Biochemist: This site asks a binder to do two things at once. Greasy and aromatic side chains on exposed strands need to be covered, while acidic groups and a lysine around them need partners of opposite charge. The target is Prp, a ribosomal processing cysteine protease from Bacillota, and the sequence may be only one domain of it. The binder is a nanobody. Both chains are numbered sequentially from their first residue, with no antibody scheme.
Target sequence: MISVAITKRNNQYYSILFDGHAGYDDAGYDIVCSAVSVLVLNTINSIEKFTDDAMTTEFVEEDGHIFTTFPESLSEKSQVLLDAMLLGLEEIQKQYGDEYISLLYKEV
Starting nanobody: QVQLQESGGGLVQPGGSLRLSCAASGTTDTILFMGWYRQAPGKERELVASINIDGHTNYAESVEGRFTISRDNVKNTLYLQMNSLKPEDTAMYYCRDFDNPSWGQGTQVTVSS

Here is the predicted structure of the unmutated complex.
Amino acid sequence: MISVAITKRNNQYYSILFDGHAGYDDAGYDIVCSAVSVLVLNTINSIEKFTDDAMTTEFVEEDGHIFTTFPESLSEKSQVLLDAMLLGLEEIQKQYGDEYISLLYKEV
Amino acid sequence: QVQLQESGGGLVQPGGSLRLSCAASGTTDTILFMGWYRQAPGKERELVASINIDGHTNYAESVEGRFTISRDNVKNTLYLQMNSLKPEDTAMYYCRDFDNPSWGQGTQVTVSS
């Protein structure tokens, strides 16, 4: 099971947690894990490259763990990038089902 | 603010066991994600285990099969059962709330003969 938790504060993205690990024996899990991790990493890297928004990311490659927080207001570019990430994640969940990916949302 | 209090650390011999607890206070909401980290002297903090609100877990490779994370959603309490402890498990262990990113004070685990 890959888990992605997304929190918002005042209707703005506040944090993203990707929590998965490299699968050794399940090709379906590995495909979904790879797709989700690329979406999350590409979004984080795009925000870092194309905006000046404040962002803190903790990354643990061996454990498939990415935790990103946005302590300040986000630009429109970042909001669009995060919305696009969510669109992709929701389509992956729709295609592969809840046994592979859990998407969790909370206003904090 | 959410406040985290770790307990259960101590001195133990190699091969021994400890059970860590983390009580979360300052909120009545069930926390979506919680985790245990550890930090050995001179090293960066590393993720040991995490658990989501639905009970799905993830473990660092170095502790898989030896450590078990669990939670009580009603009490917002996080646990770490540590079995077959090794000297390399010696570290300060921290609880973390990922919903409102915060750290506890830590509890020391020391594994030595």

Biochemist: How does the starting design sit on it?

Structural biologist: A caution first: the structures are modelled, and every change in binding is a computer's estimate from those modelled interfaces, not a measurement. In the starting model, the nanobody's F98 covers the target's L17, H65 and F67, and its F33 reaches S3, L17, D19 and L104. Around them, binder R96 pairs with the target's E58, and binder D99 with the target's K106.

Biochemist: Take a variant with four swaps, D29L, T30V, F33L and F98L. What happens?

Structural biologist: D29 packs against the target's K106, T30 gives that lysine a backbone hydrogen bond, and F33 and F98 cover the greasy strands. Together the swaps are predicted to be damaging, with a large loss, so the template stays as it is. The model finds no placement it trusts. Losing two aromatic rings and an acid near a lysine may all contribute, but nothing here separates them.

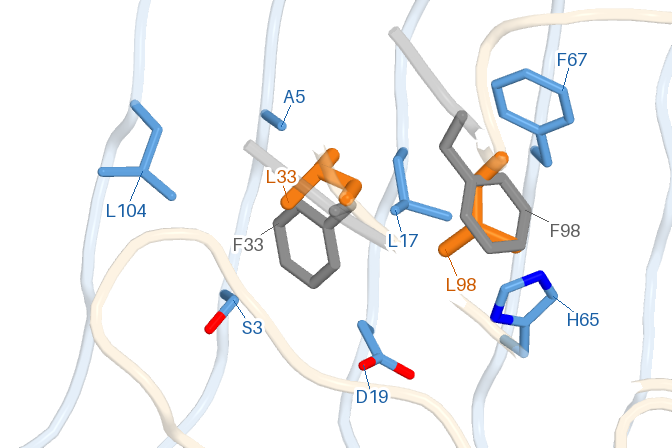
F33L and F98L on the earlier design's pose, with old side chains gray, new ones orange, and the target's S3, A5, L17, D19, H65, F67 and L104 blue. Throughout, dashed lines are the polar contacts of just the one model drawn; the text follows the consensus of the predictions, so the two can differ.

Biochemist: Next, H56Y alone, in CDR2.

Structural biologist: H56 packs on the target's M1. Predicted affinity is far lower with tyrosine, and the template is kept. The binder no longer settles into a reliable pose, so there are no new contacts to read, and the old ones don't explain so large a drop.

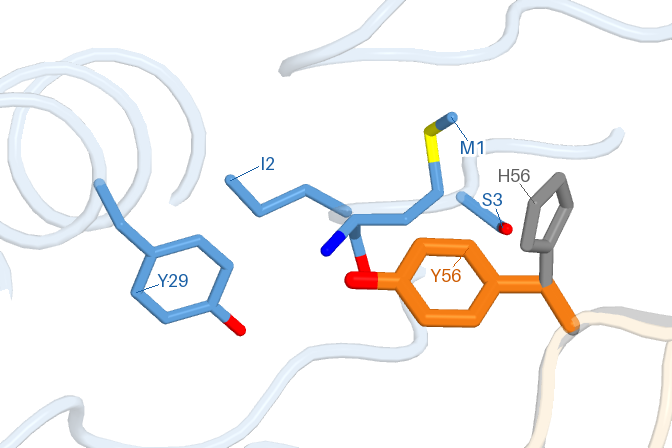
H56Y on the earlier design's pose, near the target's M1, I2, S3 and Y29.

Biochemist: And N100H, in CDR3?

Structural biologist: N100 hydrogen-bonds to the target's R9. This swap is predicted to be tolerated, with no real change in affinity, and the template is left alone. H100 only grazes the target's R9 and Y14, and the hydrogen bond from binder Y37 to the target's H65 disappears too. My inference is that the bond to R9 contributes little.

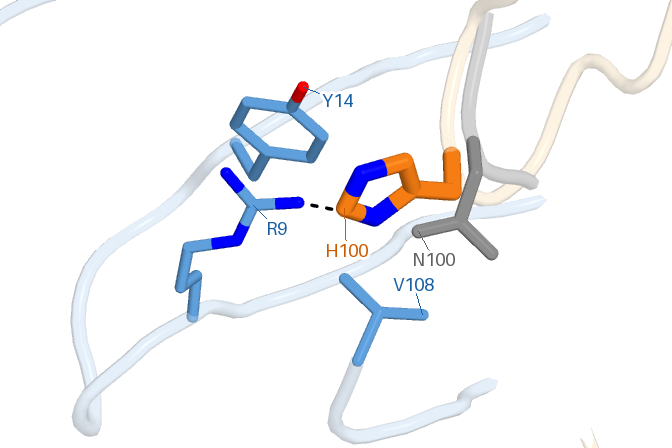
N100H, near the target's R9, Y14 and V108.

Biochemist: Now F98V by itself.

Structural biologist: F98 lies over the target's L17, H65 and F67. The model predicts a large loss, and F98 stays in the template. No dependable pose comes back. Valine is still greasy, but it is smaller and has no ring, so it probably covers this patch poorly.

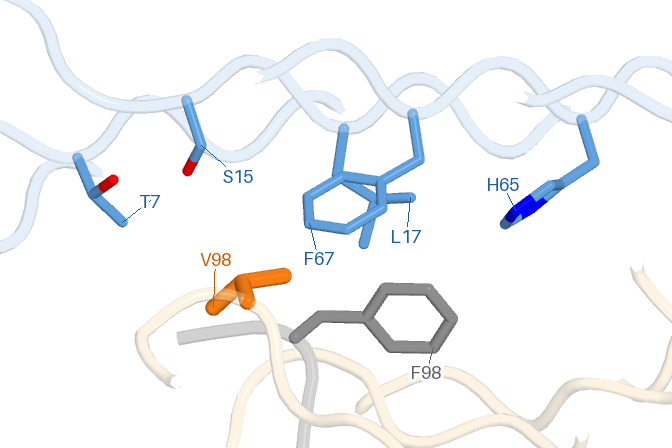
F98V, near the target's T7, S15, L17, H65 and F67.

Biochemist: What about L32Q, S50H, R96Y and P101Y together?

Structural biologist: L32 packs on the target's L104, Y105 and K106, and S50 hydrogen-bonds to its D19. R96 pairs with E58 and packs on F67, while P101 touches Y14 and F67. As a set, the swaps are predicted to be strongly damaging, and the template doesn't change. The modelled interface can't be trusted. Giving up the positive charge opposite E58 is one plausible cause among four.

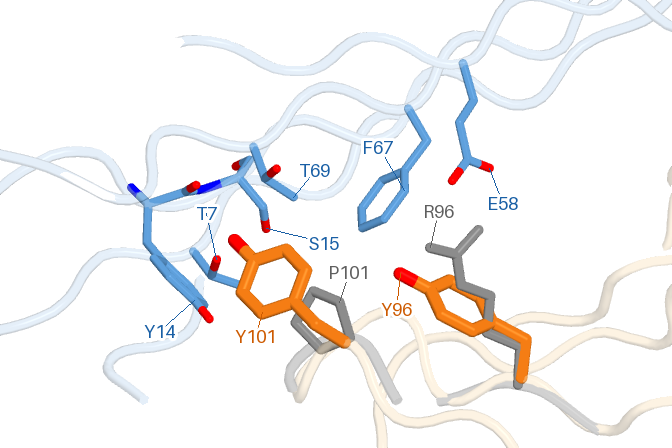
P101Y and R96Y on the earlier design's pose, near the target's T7, Y14, S15, E58, F67 and T69.

Biochemist: Then N52S, I53V, D99N and N100L.

Structural biologist: N52 hydrogen-bonds to the target's S3 and packs on L104, where I53 also packs. D99 forms a salt bridge with K106, and N100 bonds to R9. Predicted affinity falls a long way, so none of the four is carried forward. Again the model can't place the binder with confidence. D99N removes the charge facing a lysine, a likely contributor, though the variant doesn't isolate it.

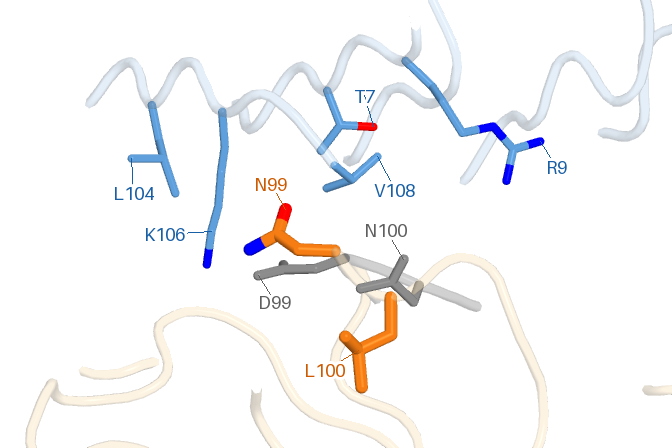
D99N and N100L, near the target's T7, R9, L104, K106 and V108.

Biochemist: Another set: L32Q, F33L, D54N and F98L.

Structural biologist: L32, F33 and F98 make the greasy contacts already described, and D54 just brushes the target's S102 and L104. The outcome is a large predicted loss, and the template is unchanged. No believable pose emerges. Three of the swaps trade greasy or aromatic surface for something polar or smaller, which probably hurts, but the blame can't be divided.

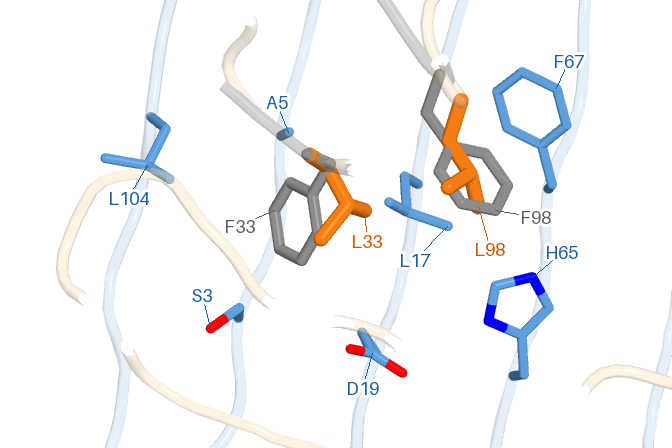
F33L and F98L on the earlier design's pose, near the target's S3, A5, L17, D19, H65, F67 and L104.

Biochemist: Consider P101D on its own.

Structural biologist: P101 packs on the target's Y14 and F67. Here there is a predicted gain, so P101D joins the template. The contacts don't say why. D101 only skims Y14, F67 and T69, and the model also loses the hydrogen bonds from Y37 to H65 and from S50 to D19, plus N52's packing on L104. I'd take the preference for aspartate as a prediction without a clear mechanism.

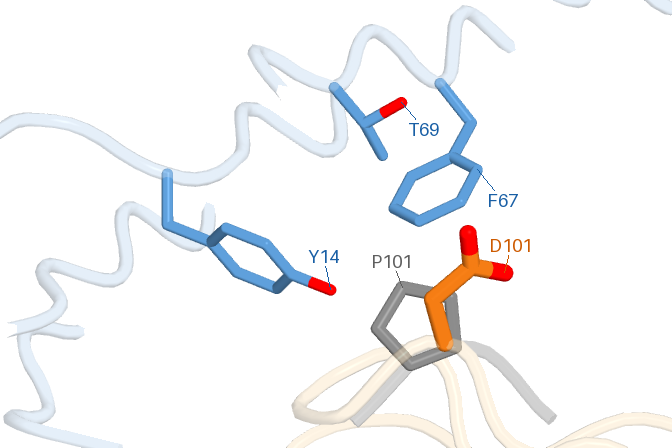
P101D, near the target's Y14, F67 and T69.

Biochemist: On that new template, how does D99E do? It keeps the charge.

Structural biologist: D99 has its salt bridge with the target's K106. Even so, glutamate is predicted to be badly damaging, and D99 remains. The pose becomes unreliable. Since the charge is the same and the side chain is longer, the likely inference is that length matters here as well as charge.

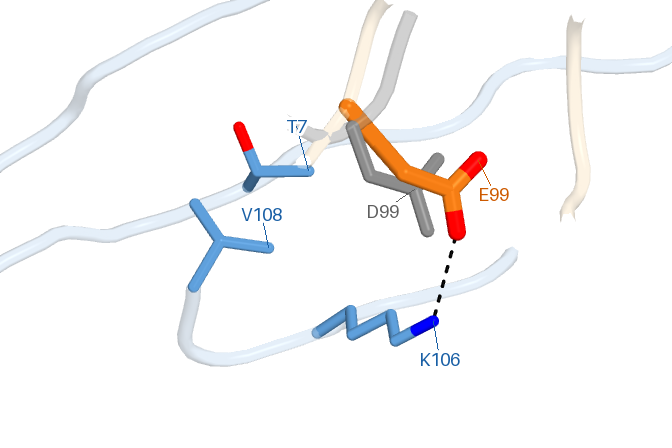
D99E, near the target's T7, K106 and V108.

Biochemist: And D29Y?

Structural biologist: D29 packs on the target's K106. Predicted affinity drops heavily, and the template keeps its aspartate. Y29 still packs on K106, but the neighbouring backbone hydrogen bond from T30 to that lysine is gone. Contact alone is evidently not enough in the model; losing a negative charge beside a lysine is a reasonable explanation.

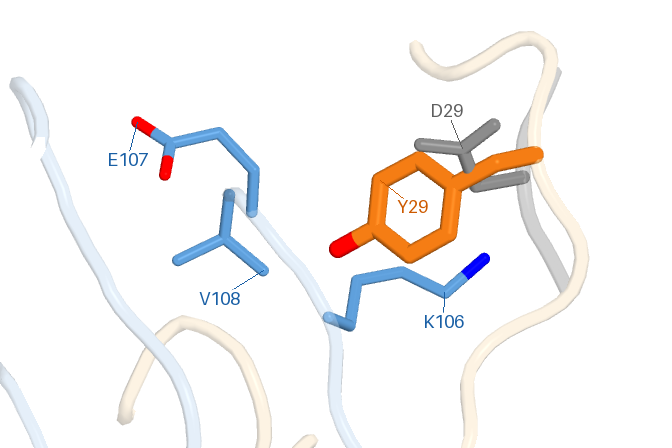
D29Y, near the target's K106, E107 and V108.

Biochemist: Now four together: L32Y, H56K, R96D and N100D.

Structural biologist: In the template, L32 packs on the target's L104 and K106, H56 on M1, and R96 pairs with E58 and packs on F67. N100 merely brushes R9, Y14 and V108. The set brings a plain predicted loss, so the template stands. The binder shifts to a different pose: Y32 meets M1 and S3, K56 packs on H65, and D96 and D100 both form salt bridges with K106. R96D would put an acid opposite E58, which may favor the shift, but no single swap can be held responsible.

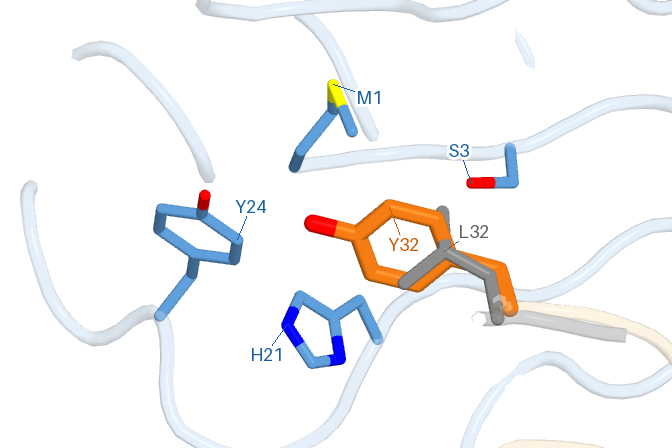
L32Y, with the old binder laid onto the new pose, near the target's M1, S3, H21 and Y24.

Biochemist: N52D is a small change. Does it matter?

Structural biologist: N52 hydrogen-bonds to the target's S3. The swap is predicted to be neutral, and the template keeps asparagine. D52 retains that bond and packs on L104, while S50 regains its hydrogen bond to D19. Both side chains are polar and similar in size, which probably explains the tolerance, although the extra contacts bring no predicted benefit.

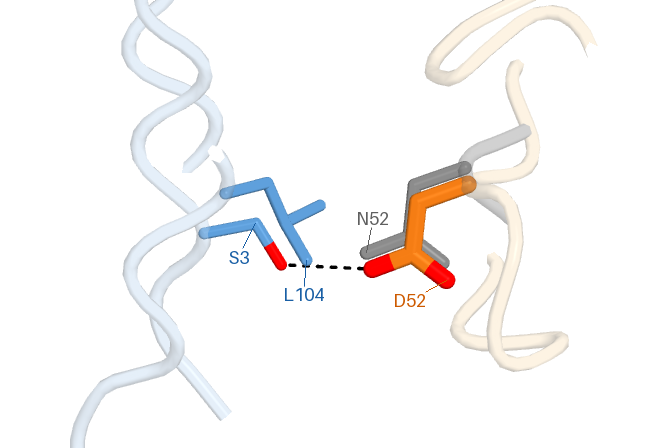
N52D, near the target's S3 and L104.

Biochemist: What if D99N is made alone?

Structural biologist: That tests the salt bridge to the target's K106 directly. The prediction is a large loss, and D99 stays. No secure pose is found. Asparagine is close to aspartate in size but uncharged, so the negative charge itself appears to matter.

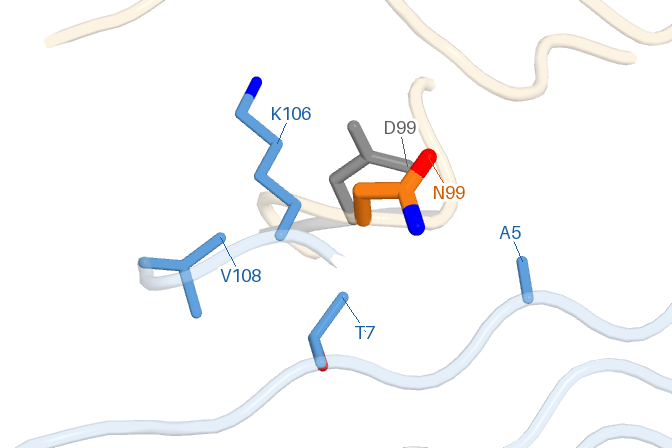
D99N, near the target's A5, T7, K106 and V108.

Biochemist: And R96N, at the other salt bridge?

Structural biologist: R96 pairs with the target's E58 and packs on F67. Asparagine is predicted to be severely damaging, so arginine remains in the template. The model loses its grip on the pose. Asparagine is shorter and uncharged, so it can't replace the salt bridge, and that is the likeliest reason.

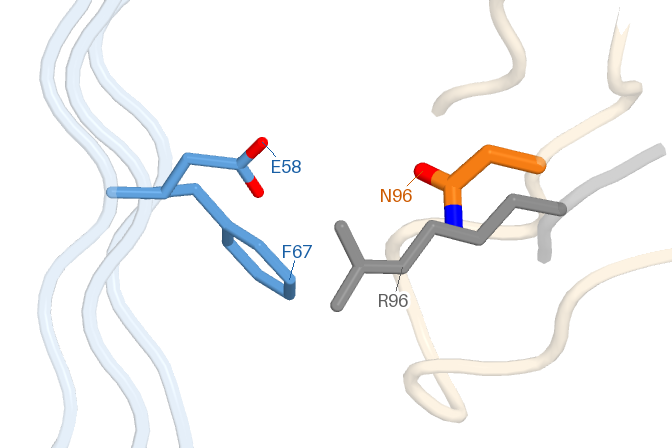
R96N, near the target's E58 and F67.

Biochemist: Let's try F98Y.

Structural biologist: In the current template, F98 packs on the target's L17 and F67. Predicted affinity is higher with tyrosine, and F98Y is carried forward. Y98 packs on L17, H65 and F67, and adds a hydrogen bond to H65. It probably helps that tyrosine keeps the aromatic ring while offering a polar group to the histidine.

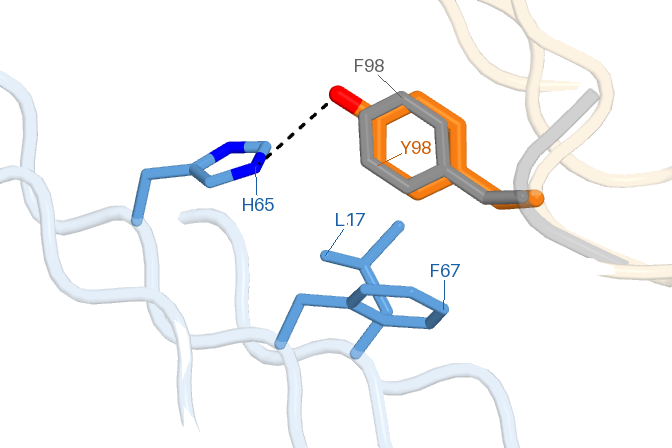
F98Y, near the target's L17, H65 and F67.

Biochemist: With Y98 in place, what about I31G, D54G, Y59F and D99H?

Structural biologist: I31 grazes the target's K106, D54 grazes S102 and L104, and Y59 grazes D63. D99 is the strong contact, with packing and a salt bridge on K106. The combination is predicted to cost a great deal, and the template is retained. No pose is convincing. Histidine can't supply D99's negative charge, which is a likely factor, but the other three swaps can't be cleared.

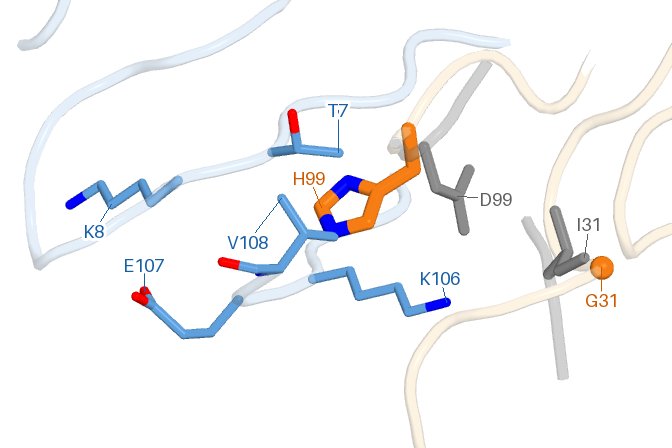
D99H and I31G on the earlier design's pose, near the target's T7, K8, K106, E107 and V108.

Biochemist: Next, H56Y returns, along with T57A, N58T and N100H.

Structural biologist: H56 packs on the target's M1, and T57 has no steady contact. N58 hydrogen-bonds to D19 and to the backbone of D63, packing on both, and N100 brushes R9, Y14 and V108. Together the swaps are predicted to be advantageous, and all four enter the template. Y56 still packs on M1, T58 keeps D19 but gives up D63, and H100 now packs on V108. These contacts don't clearly explain the gain, which belongs to the set. H56Y alone is a large predicted loss on the starting design, so its effect seems to depend on context.

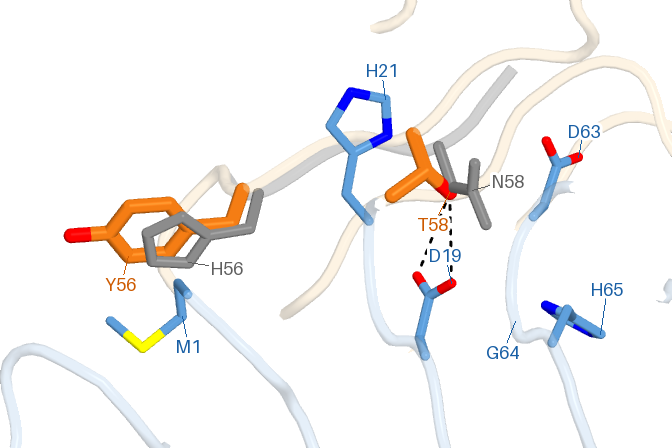
N58T and H56Y, near the target's M1, D19, H21, D63, G64 and H65.

Biochemist: Now L32G, F33Y, Y56F and D99F.

Structural biologist: L32 packs on the target's L104 and K106, F33 on S3, A5, L17, D19 and L104, and Y56 on M1. D99 holds its salt bridge to K106. The variant suffers a large predicted loss, leaving the template intact. The model gives no firm placement. D99F replaces an acid with a greasy ring beside a lysine, a probable problem, but the four effects remain tangled.

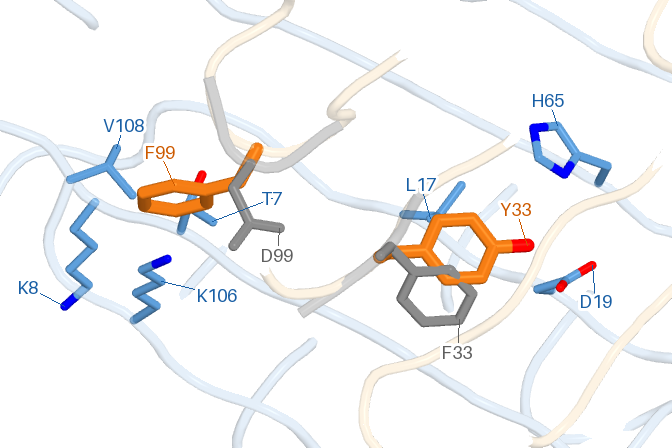
F33Y and D99F on the earlier design's pose, near the target's T7, K8, L17, D19, H65, K106 and V108.

Biochemist: And T30P?

Structural biologist: T30 gives the target's K106 a hydrogen bond from its backbone. Proline is predicted to make no real difference, and the template keeps threonine. P30 still makes the backbone bond, though D29 stops packing on K106. Because the bond doesn't use the side chain, tolerance here is plausible.

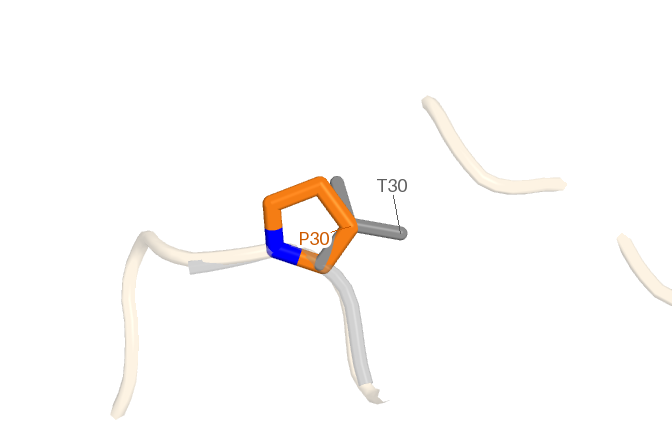
T30P, where no target residue is close enough to be drawn.

Biochemist: So which design is best overall?

Structural biologist: The template holding P101D, F98Y, H56Y, T57A, N58T and N100H. Its predicted gain over the starting design is large, and its modelled interface is confident.
Best design: QVQLQESGGGLVQPGGSLRLSCAASGTTDTILFMGWYRQAPGKERELVASINIDGYATYAESVEGRFTISRDNVKNTLYLQMNSLKPEDTAMYYCRDYDHDSWGQGTQVTVSS

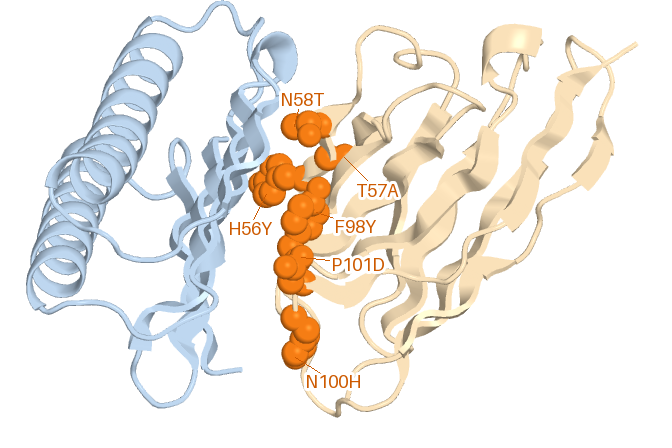
The whole final complex, with the target pale blue, the binder pale orange, and the side chains that differ from the start as orange spheres.

Biochemist: What does this target want from a binder?

Structural biologist: The predictions favor a large aromatic at binder position 98, over the target's L17, H65 and F67. Tyrosine is preferred to phenylalanine, while valine alone is damaging and leucine appears only in failing sets. Position 96 wants arginine, facing E58 and packing on F67. Position 99 wants aspartate specifically, facing K106: neither the uncharged match in size nor the longer acid is tolerated. Position 29 also favors aspartate near K106, since tyrosine keeps the contact and still loses.

Biochemist: And the rest of the surface?

Structural biologist: L32, F33 and I53 supply greasy contacts around L104, with F33 also reaching L17. Keeping them is sensible, but their swaps are never tested alone. Position 52 accepts asparagine or aspartate beside S3, and position 30 accepts threonine or proline. Position 100 accepts asparagine or histidine on the starting design. Aspartate is favored over proline at 101, for reasons the contacts don't show. Y56, A57, T58 and H100 are best treated as a set.

Biochemist: What should a designer avoid?

Structural biologist: Avoid removing the charges that face E58 and K106, or shrinking the aromatic at 98. One loose end is binder E61, which sits near the target's E62 with like charge. No swap tests it, so it is a question rather than a lesson.